Designing a nanobody against nuclear transport factor 2

How does a binder grip a surface where oily side chains lie among polar groups that are already well served by water? That is the problem posed by this site on nuclear transport factor 2 from Dictyostelium discoideum, which spans helices, strands and a loop.

The target sequence is: MQSVDPQVVGVGKQFVEHYYGIFDSNRAGLTQIYQQQTTLTWEGKFLSGADAIVKHIVELPFQQTNRKINSIDCQQTYQPGIMITVTGTLIIDGEAKNQLKFVQVFNLASNNGSFLLINDFFRLVLD

The starting nanobody is: QVQLQESGGGLVQPGSSLRLSCAASGFTFSKYVMAWVRQAPGKGPEWVSSIFPDGDTAWYATSVKGRFSISRDNPSKTLYLQMNSLRPEDSAVYYCARRKNIFGPLSYEYRGQGTQVTVSS

Predicted starting complex, target first:
């Protein structure tokens, strides 16, 4: 039976917990994660570099978010690194009516025990 | 004051095993990713392995994967490295390190004085 290396899955899940912990508590803290070389596509809008990305996220028109994670899938890449796909439900400003399905894809590059966020894709999923 | 003290090194023959220990104090050990880094004479530091606070998620350099096993005991604030099937190229000073931000550029906060591992050829 084929399976993903548990270490890859473990690191990927640690990243997801860390990223959303910061996003949902204080989005400005994402300066700890986004790098000069990181790119984000947010609902089709392309952003490059930590300053532009964090500014965009901080300026989103809501005060707080909570989320339920439905799935986390991880694979090792040839870069090397970890590709992570997350699906879930996002709750905006505590409003149960504002539940939005989302998908987010992170690409982490690994180098000597370091994991750098390189690519980030965020999409709301419409039915 | 953050302190890290490595021990357990020694002079051994190829194929032998050693267990390194690192005693930590001065910080909340259970909240940090911990790592082993080694440095051989004339070479730069080489990352060996890291372990997340949960004690279950670990990551290894390719050169040691399958031979070395990192572990931690959060109650005793102790980090370990079990080194099996030792080779001459594993000879180095081994350092314990604390990671502040594992999801960013490689950066180690605080290294101890190290413990020498020598594998005779």
């Amino acid at each position: 039976m084929q399976s993903v290396d548990p270490q890859v899955v473990g690191v990927g899940k640690q990243f997801v917990e860390h990223y959303y912990g910061i996003f949902d508590s204080n989005r400005a803290g994402l300066t700890q994660i986004y790098q000069q070389q990181t790119t984000l596509t947010w609902e089709g809008k392309f952003l490059s570099g930590a300053d532009a990305i964090v500014k965009h996220i901080v300026e989103l028109p809501f005060q707080q978010t909570n989320r339920k994670i439905n799935s986390i899938d991880c694979q090792q890449t040839y870069q090397p690194g970890i590709m992570i796909t997350v699906t879930g439900t996002l709750i905006i400003d505590g409003e149960a009516k504002n539940q939005l399905k989302f998908v987010q894809v992170f690409n982490l590059a690994s180098n000597n025990g370091s994991f750098l966020l390189i690519n980030d894709f965020f999409r709301l999923v419409l039915d | 004051q953050v302190q890290l003290q490595e021990s357990g090194g020694g002079l051994v023959q190829p194929g032998s095993s050693l267990r390194l220990s690192c005693a930590a104090s001065g910080f909340t050990f259970s909240k940090y990713v911990m790592a082993w880094v080694r440095q051989a004479p004339g070479k730069g530091p080489e990352w060996v392995s890291s372990i997340f606070p949960d004690g279950d998620t670990a990551w290894y350099a390719t050169s040691v994967k399958g031979r070395f096993s990192i572990s931690r005991d959060n109650p005793s604030k102790t980090l370990y490295l079990q080194m099996n099937s030792l080779r001459p190229e594993d000879s180095a000073v081994y350092y314990c390190a604390r990671r502040k931000n594992i999801f960013g550029p490689l950066s180690y906060e605080y290294r101890g004085q190290g413990t020498q591992v020598t594998v005779s050829s």

Residues are numbered sequentially along each chain, not by an antibody scheme. All structures and binding changes here are computed predictions, not measurements. Each trial mutates the template, meaning the best nanobody so far, and is compared with it.

Binder Trp59, in the CDR2 loop, rests against target Gln7, Val11, Gly113 and Phe115. Does Trp59Leu cost us anything in binding? No, predicted binding holds, and the template stays as it is. Leucine keeps only the contact with target Phe115, but new hydrogen bonds from the nearby binder backbone to target Gln7 may compensate.

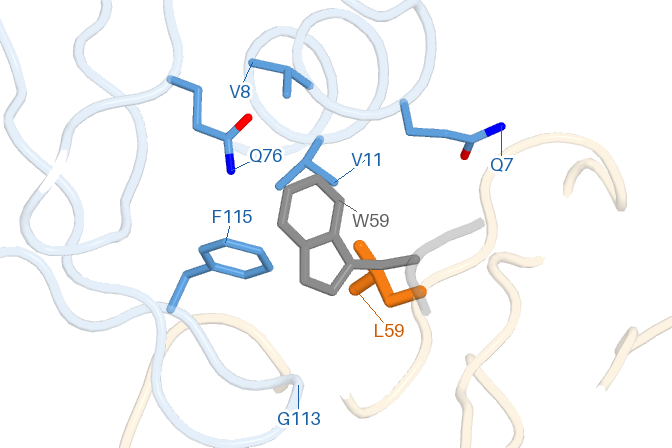
Trp59Leu is shown with the old side chain gray, the new one orange, and target residues, including Gln7, Val11 and Phe115, blue. These views use one predicted model apiece and draw its polar contacts as dashes; the text counts only contacts that most of the models share.

Binder Ala58 grazes target Gln7. In CDR3, Asn101 hydrogen-bonds to the backbone of target Gln32, Ile102 pairs backbones with target Phe115, and Phe103 nestles among target Gln14, Phe15, His18, Leu108 and Phe115. How do Ala58Glu, Asn101Thr, Ile102Trp and Phe103Met together alter recognition? Predicted recognition worsens. Trp102 takes over most of Phe103's partners, Met103 assumes the backbone pairing, and binder positions 101 and 104 lose their hydrogen bonds. The loop seems to slip along the target, though no single mutation can be blamed.

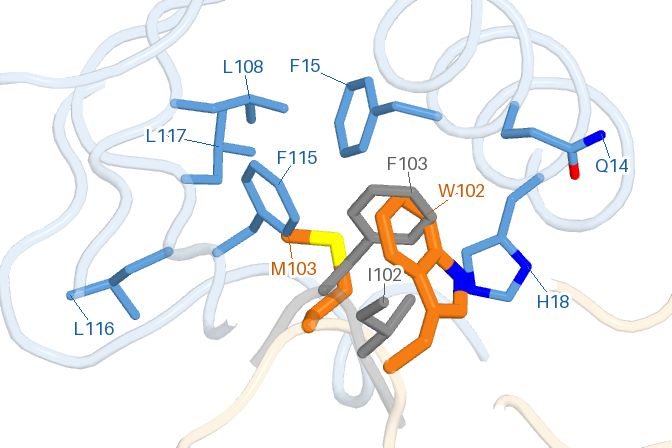
Phe103Met and Ile102Trp are shown with target Gln14, Phe15, His18 and Phe115.

Binder Pro105, in CDR3, lies against target Gln35 and Leu116, while Ala58 hardly reaches target Gln7. Would a variant with Ala58Tyr and Pro105Lys bind more tightly or more loosely? More loosely, the prediction says. Tyr58 engages target Gln7, but Lys105 only brushes proline's former partners. A flexible, charged chain probably suits that patch less well than a compact ring.

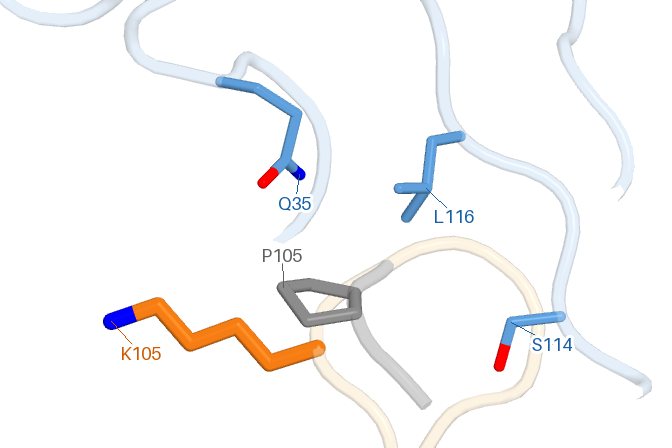
Pro105Lys is shown with target Gln35, Ser114 and Leu116.

In the binder's CDR3, Arg99 skims target Gly113 and Ser114, and Leu106 touches that serine and hydrogen-bonds to it through its backbone. Judge the variant with Arg99Asn and Leu106Pro: does binding drop? No, modelled binding climbs, and this becomes the template. Asn99 has no steady contact, Pro106 just reaches target Asn112, and the backbone pairing with target Phe115 passes from binder Ile102 to Phe103. These contacts do not explain the gain, although proline may help by stiffening the loop.

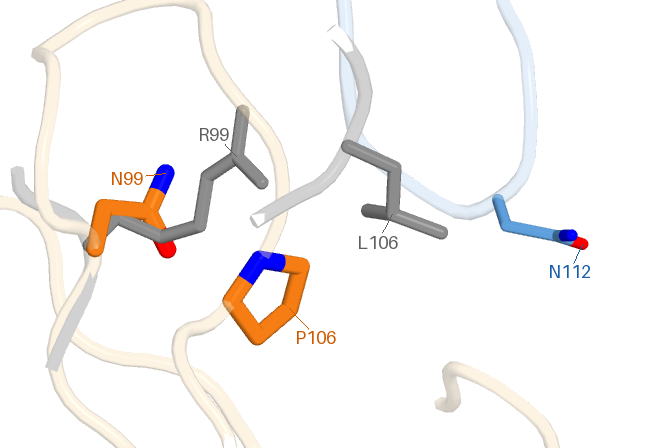
Leu106Pro and Arg99Asn are shown with target Asn112, the old binder laid onto the new pose.

Binder Phe52, in CDR2, leans on target Gln14. Does Phe52His cost any binding? No, it gains predicted binding and joins the template. Histidine keeps the contact and adds a hydrogen bond to the glutamine, a plausible source of the gain. CDR3 also resettles, with binder Ile102 and Gly104 pairing with the backbone of target Phe115.

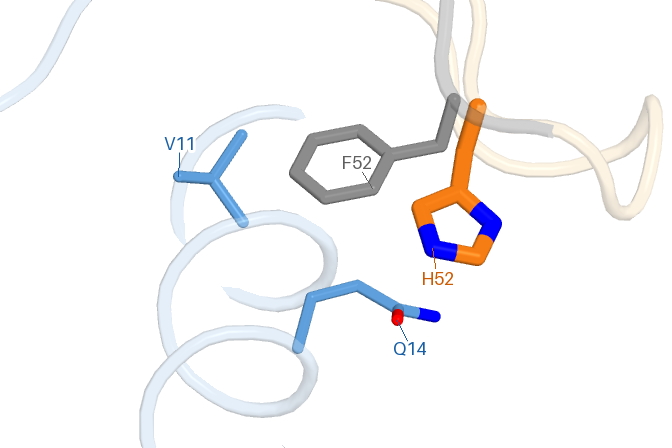
Phe52His is shown with target Val11 and Gln14.

Binder Pro106 now sits against target Asn111, Asn112 and Ser114. How does Pro106Ile alter recognition? Computed recognition worsens. Isoleucine reaches the asparagines but not the serine, and binder Pro105 trades target Leu116 for Gln35. This suggests that the ring at 106 helps to hold the loop in a favorable shape.

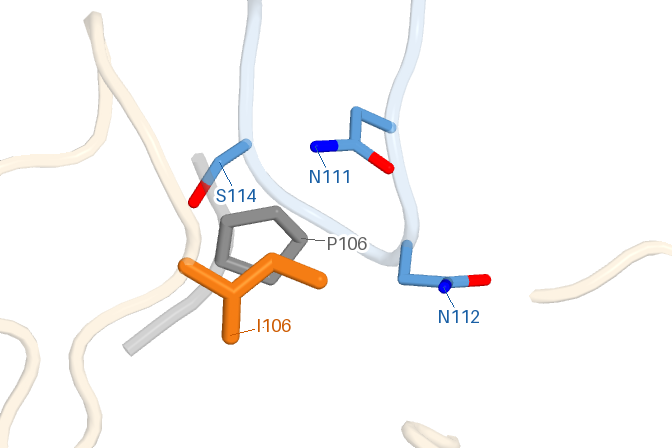
Pro106Ile is shown with target Asn111, Asn112 and Ser114.

Binder Asp54, in CDR2, hydrogen-bonds to target Gln14, and binder Phe103 contacts target Val11, Gln14, Phe15, His18 and Phe115. Do Asp54Tyr and Phe103Tyr make binding tighter or looser? Far looser, by prediction. The binder cannot be placed reliably, so its new contacts are unknown. A hydroxyl may be unwelcome among the target's rings, or a bulky residue at 54 may spoil the hydrogen bond.

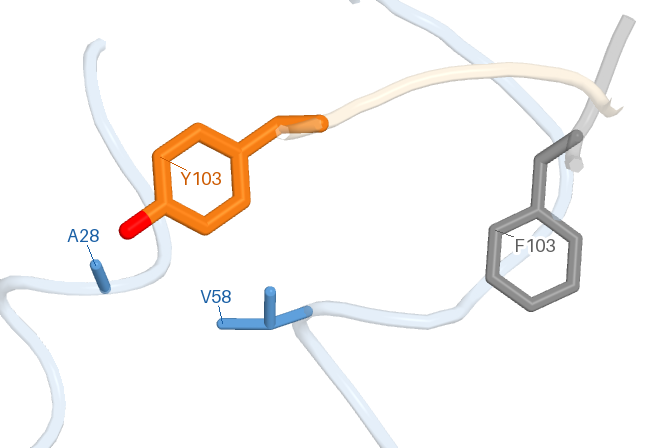
Phe103Tyr is shown with target Ala28 and Val58, the old binder laid onto the new pose.

The binder's CDR1 residues Thr28, Lys31 and Val33 make no lasting contact, whereas its His52 hydrogen-bonds to target Gln14. Judge Thr28Pro, Lys31Leu, Val33Ala and His52Phe together: does binding drop? Yes, it is predicted to drop. Phe52 touches target Val11 and Gln14 without the hydrogen bond, and backbone pairing moves from binder Ile102 and Gly104 to Phe103. The lost bond may matter, but the CDR1 mutations, still out of contact, could also act indirectly.

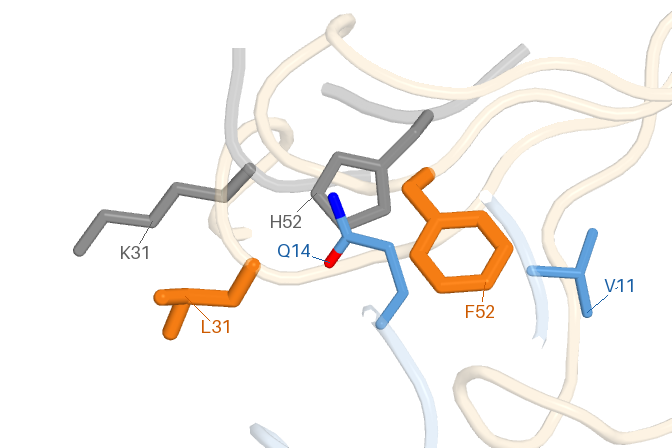
His52Phe and Lys31Leu are shown with target Val11 and Gln14.

Binder Pro105 rests on target Leu116. Does Pro105His cost us anything? Yes, some modelled binding is lost. Histidine keeps that contact and even hydrogen-bonds to target Gln35, so the local contacts do not explain the loss. As with lysine here, giving up proline's backbone constraint may be the price.

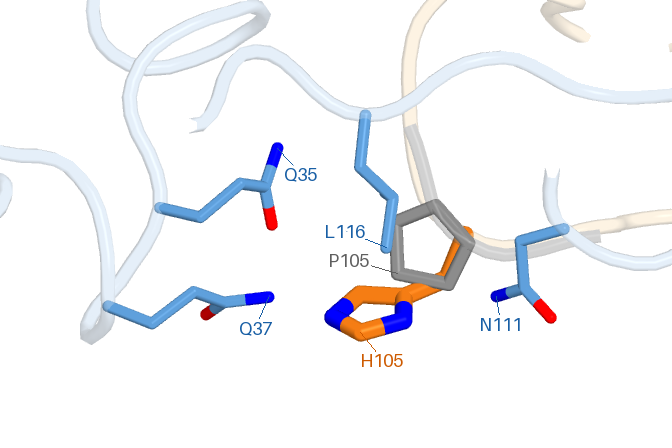
Pro105His is shown with target Gln35, Gln37, Asn111 and Leu116.

Along the binder's CDR3, Asn99 brushes target Ser114, Ile102 pairs with target Phe115, Pro106 meets target Asn111, Asn112 and Ser114, and Tyr108 hydrogen-bonds to the backbone of target Asn112. How do Asn99Arg, Ile102Leu, Pro106His and Tyr108Leu alter recognition? Predicted recognition worsens greatly. No trustworthy arrangement of the complex emerges. Losing both the proline ring and the tyrosine hydroxyl could unsettle the loop, but the causes cannot be separated.

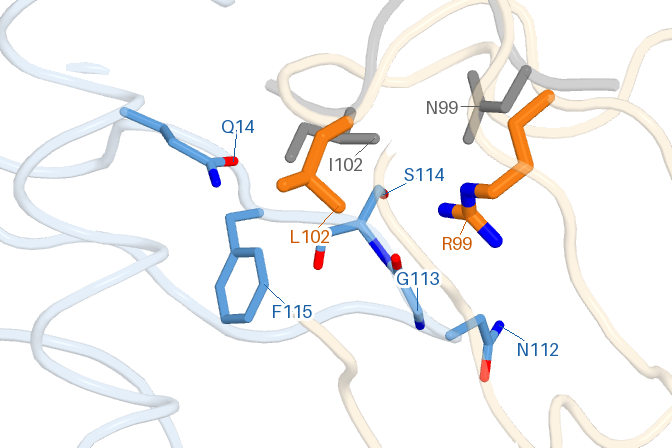
Ile102Leu and Asn99Arg are shown with target Gln14, Asn112, Ser114 and Phe115.

The template still has Ile102 paired with target Phe115, and Pro106 against target Asn111, Asn112 and Ser114. Would Ile102Phe with Pro106Gln bind more tightly or more loosely? Much more loosely, as computed. Phe102 preserves the pairing, and Gln106 hydrogen-bonds to target Ser114 and the Gly113 backbone, but leaves the asparagines. Binder Trp59 loses target Val11 and its bond to Gly113, and binder Pro105 leaves target Leu116. The new hydrogen bonds apparently cannot repay the disturbed fit.

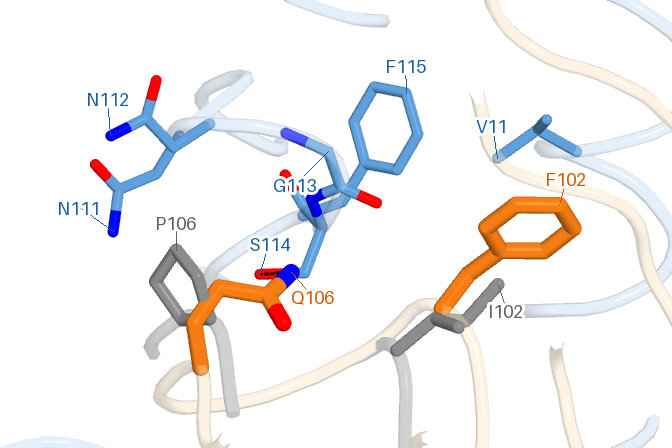
Pro106Gln and Ile102Phe are shown with target Asn111, Asn112, Gly113, Ser114 and Phe115.

Binder His52 bonds to target Gln14, and binder Trp59 covers target Gln7, Val11 and Phe115 while bonding to the Gly113 backbone. Binder Phe103 sits among the target's aromatic rings, with Pro105 on target Leu116. Judge His52Tyr, Trp59Tyr, Phe103Ile and Pro105Thr: does binding drop? Yes, expected binding drops steeply. The modelled complex is too uncertain to read, perhaps because so much of the packing surface changes at once.

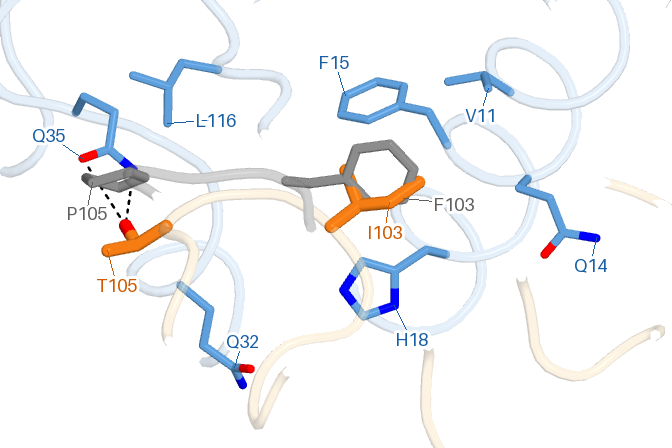
Phe103Ile and Pro105Thr are shown with target Phe15, His18, Gln35 and Leu116.

Binder Trp59 has those same partners, and binder Gly104 pairs backbones with target Phe115. Do Trp59Val and Gly104Met cost us binding? Yes, the predicted loss is large, and the binder has no dependable placement. Since leucine is tolerated at 59 in the starting design, suspicion falls on crowding where glycine approaches the target strand, although branched valine may also contribute.

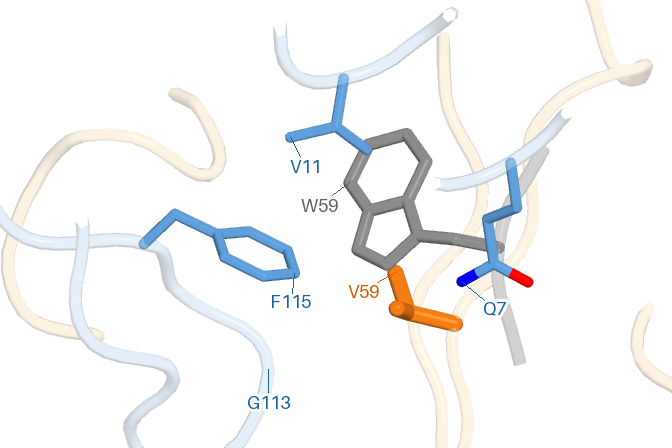
Trp59Val is shown with target Gln7, Val11, Gly113 and Phe115.

Binder Ser30 and Lys31 in CDR1 and Lys100 in CDR3 have no steady target partner, while His52 bonds to target Gln14. How do Ser30Glu, Lys31Leu, His52Phe and Lys100Asp alter recognition? Predicted recognition improves, and all four enter the template. Phe52 lies against target Val11 and Gln14, and the other three remain out of contact. Binder Asn99 and the Asn101 backbone gain hydrogen bonds to target Ser114, and binder Pro105 gains target Gln35. Lys31Leu and His52Phe also occur in a weaker variant, so an indirect effect of the new acidic residues is plausible, though not isolated.

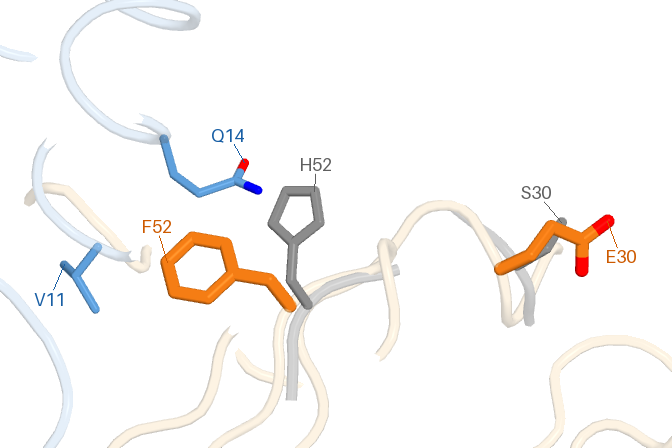
His52Phe and Ser30Glu are shown with target Val11 and Gln14.

Binder Asn101 now hydrogen-bonds through its backbone to target Ser114. Does the Asn101Phe variant bind more tightly or more loosely? More loosely, in the prediction. The bond survives, and binder Pro105 loses target Gln35, which explains little. An oily ring with nothing to cover may simply be a poor substitute for a small amide.

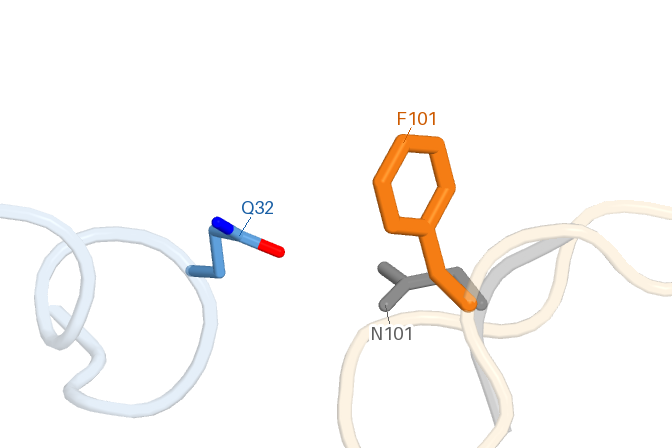
Asn101Phe is shown with target Gln32.

The best design overall carries Ser30Glu, Lys31Leu, Arg99Asn, Lys100Asp and Leu106Pro, with position 52 back at phenylalanine. It is predicted to bind far better than the starting nanobody, and its interface is modelled with confidence.

Its sequence is: QVQLQESGGGLVQPGSSLRLSCAASGFTFELYVMAWVRQAPGKGPEWVSSIFPDGDTAWYATSVKGRFSISRDNPSKTLYLQMNSLRPEDSAVYYCARNDNIFGPPSYEYRGQGTQVTVSS

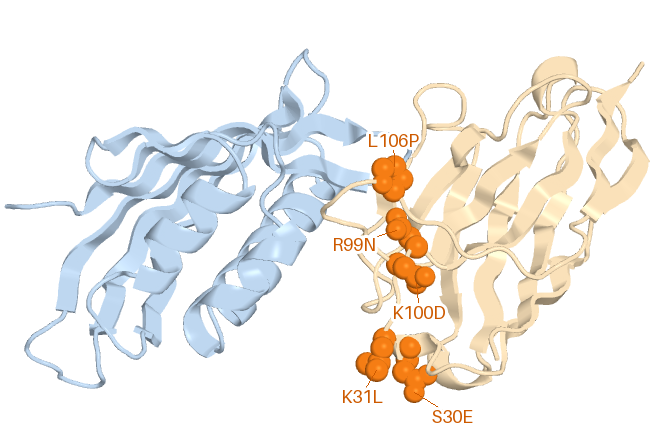
The whole final complex is shown with the target pale blue, the binder pale orange, and side chains that differ from the start as orange spheres.

What does this target want from a binder? The predictions favor a CDR3 whose backbone pairs with target Phe115 at Ile102 and Gly104, with Phe103 between them resting against target Gln14, Phe15, His18 and Phe115. They favor rigid prolines at binder 105, against target Gln35 and Leu116, and at 106, against target Asn111, Asn112 and Ser114. Binder Asn99, Asn101 and Tyr108 add hydrogen bonds alongside.

In the binder's CDR2, Asp54 bonds to target Gln14, position 52 takes histidine or phenylalanine depending on context, and position 59 suits a large hydrophobic residue. The predictions argue against replacing either proline, even for a new hydrogen bond, and against phenylalanine at 101. Changes at binder 102 to 104 also look risky, though that evidence comes only from combined mutations.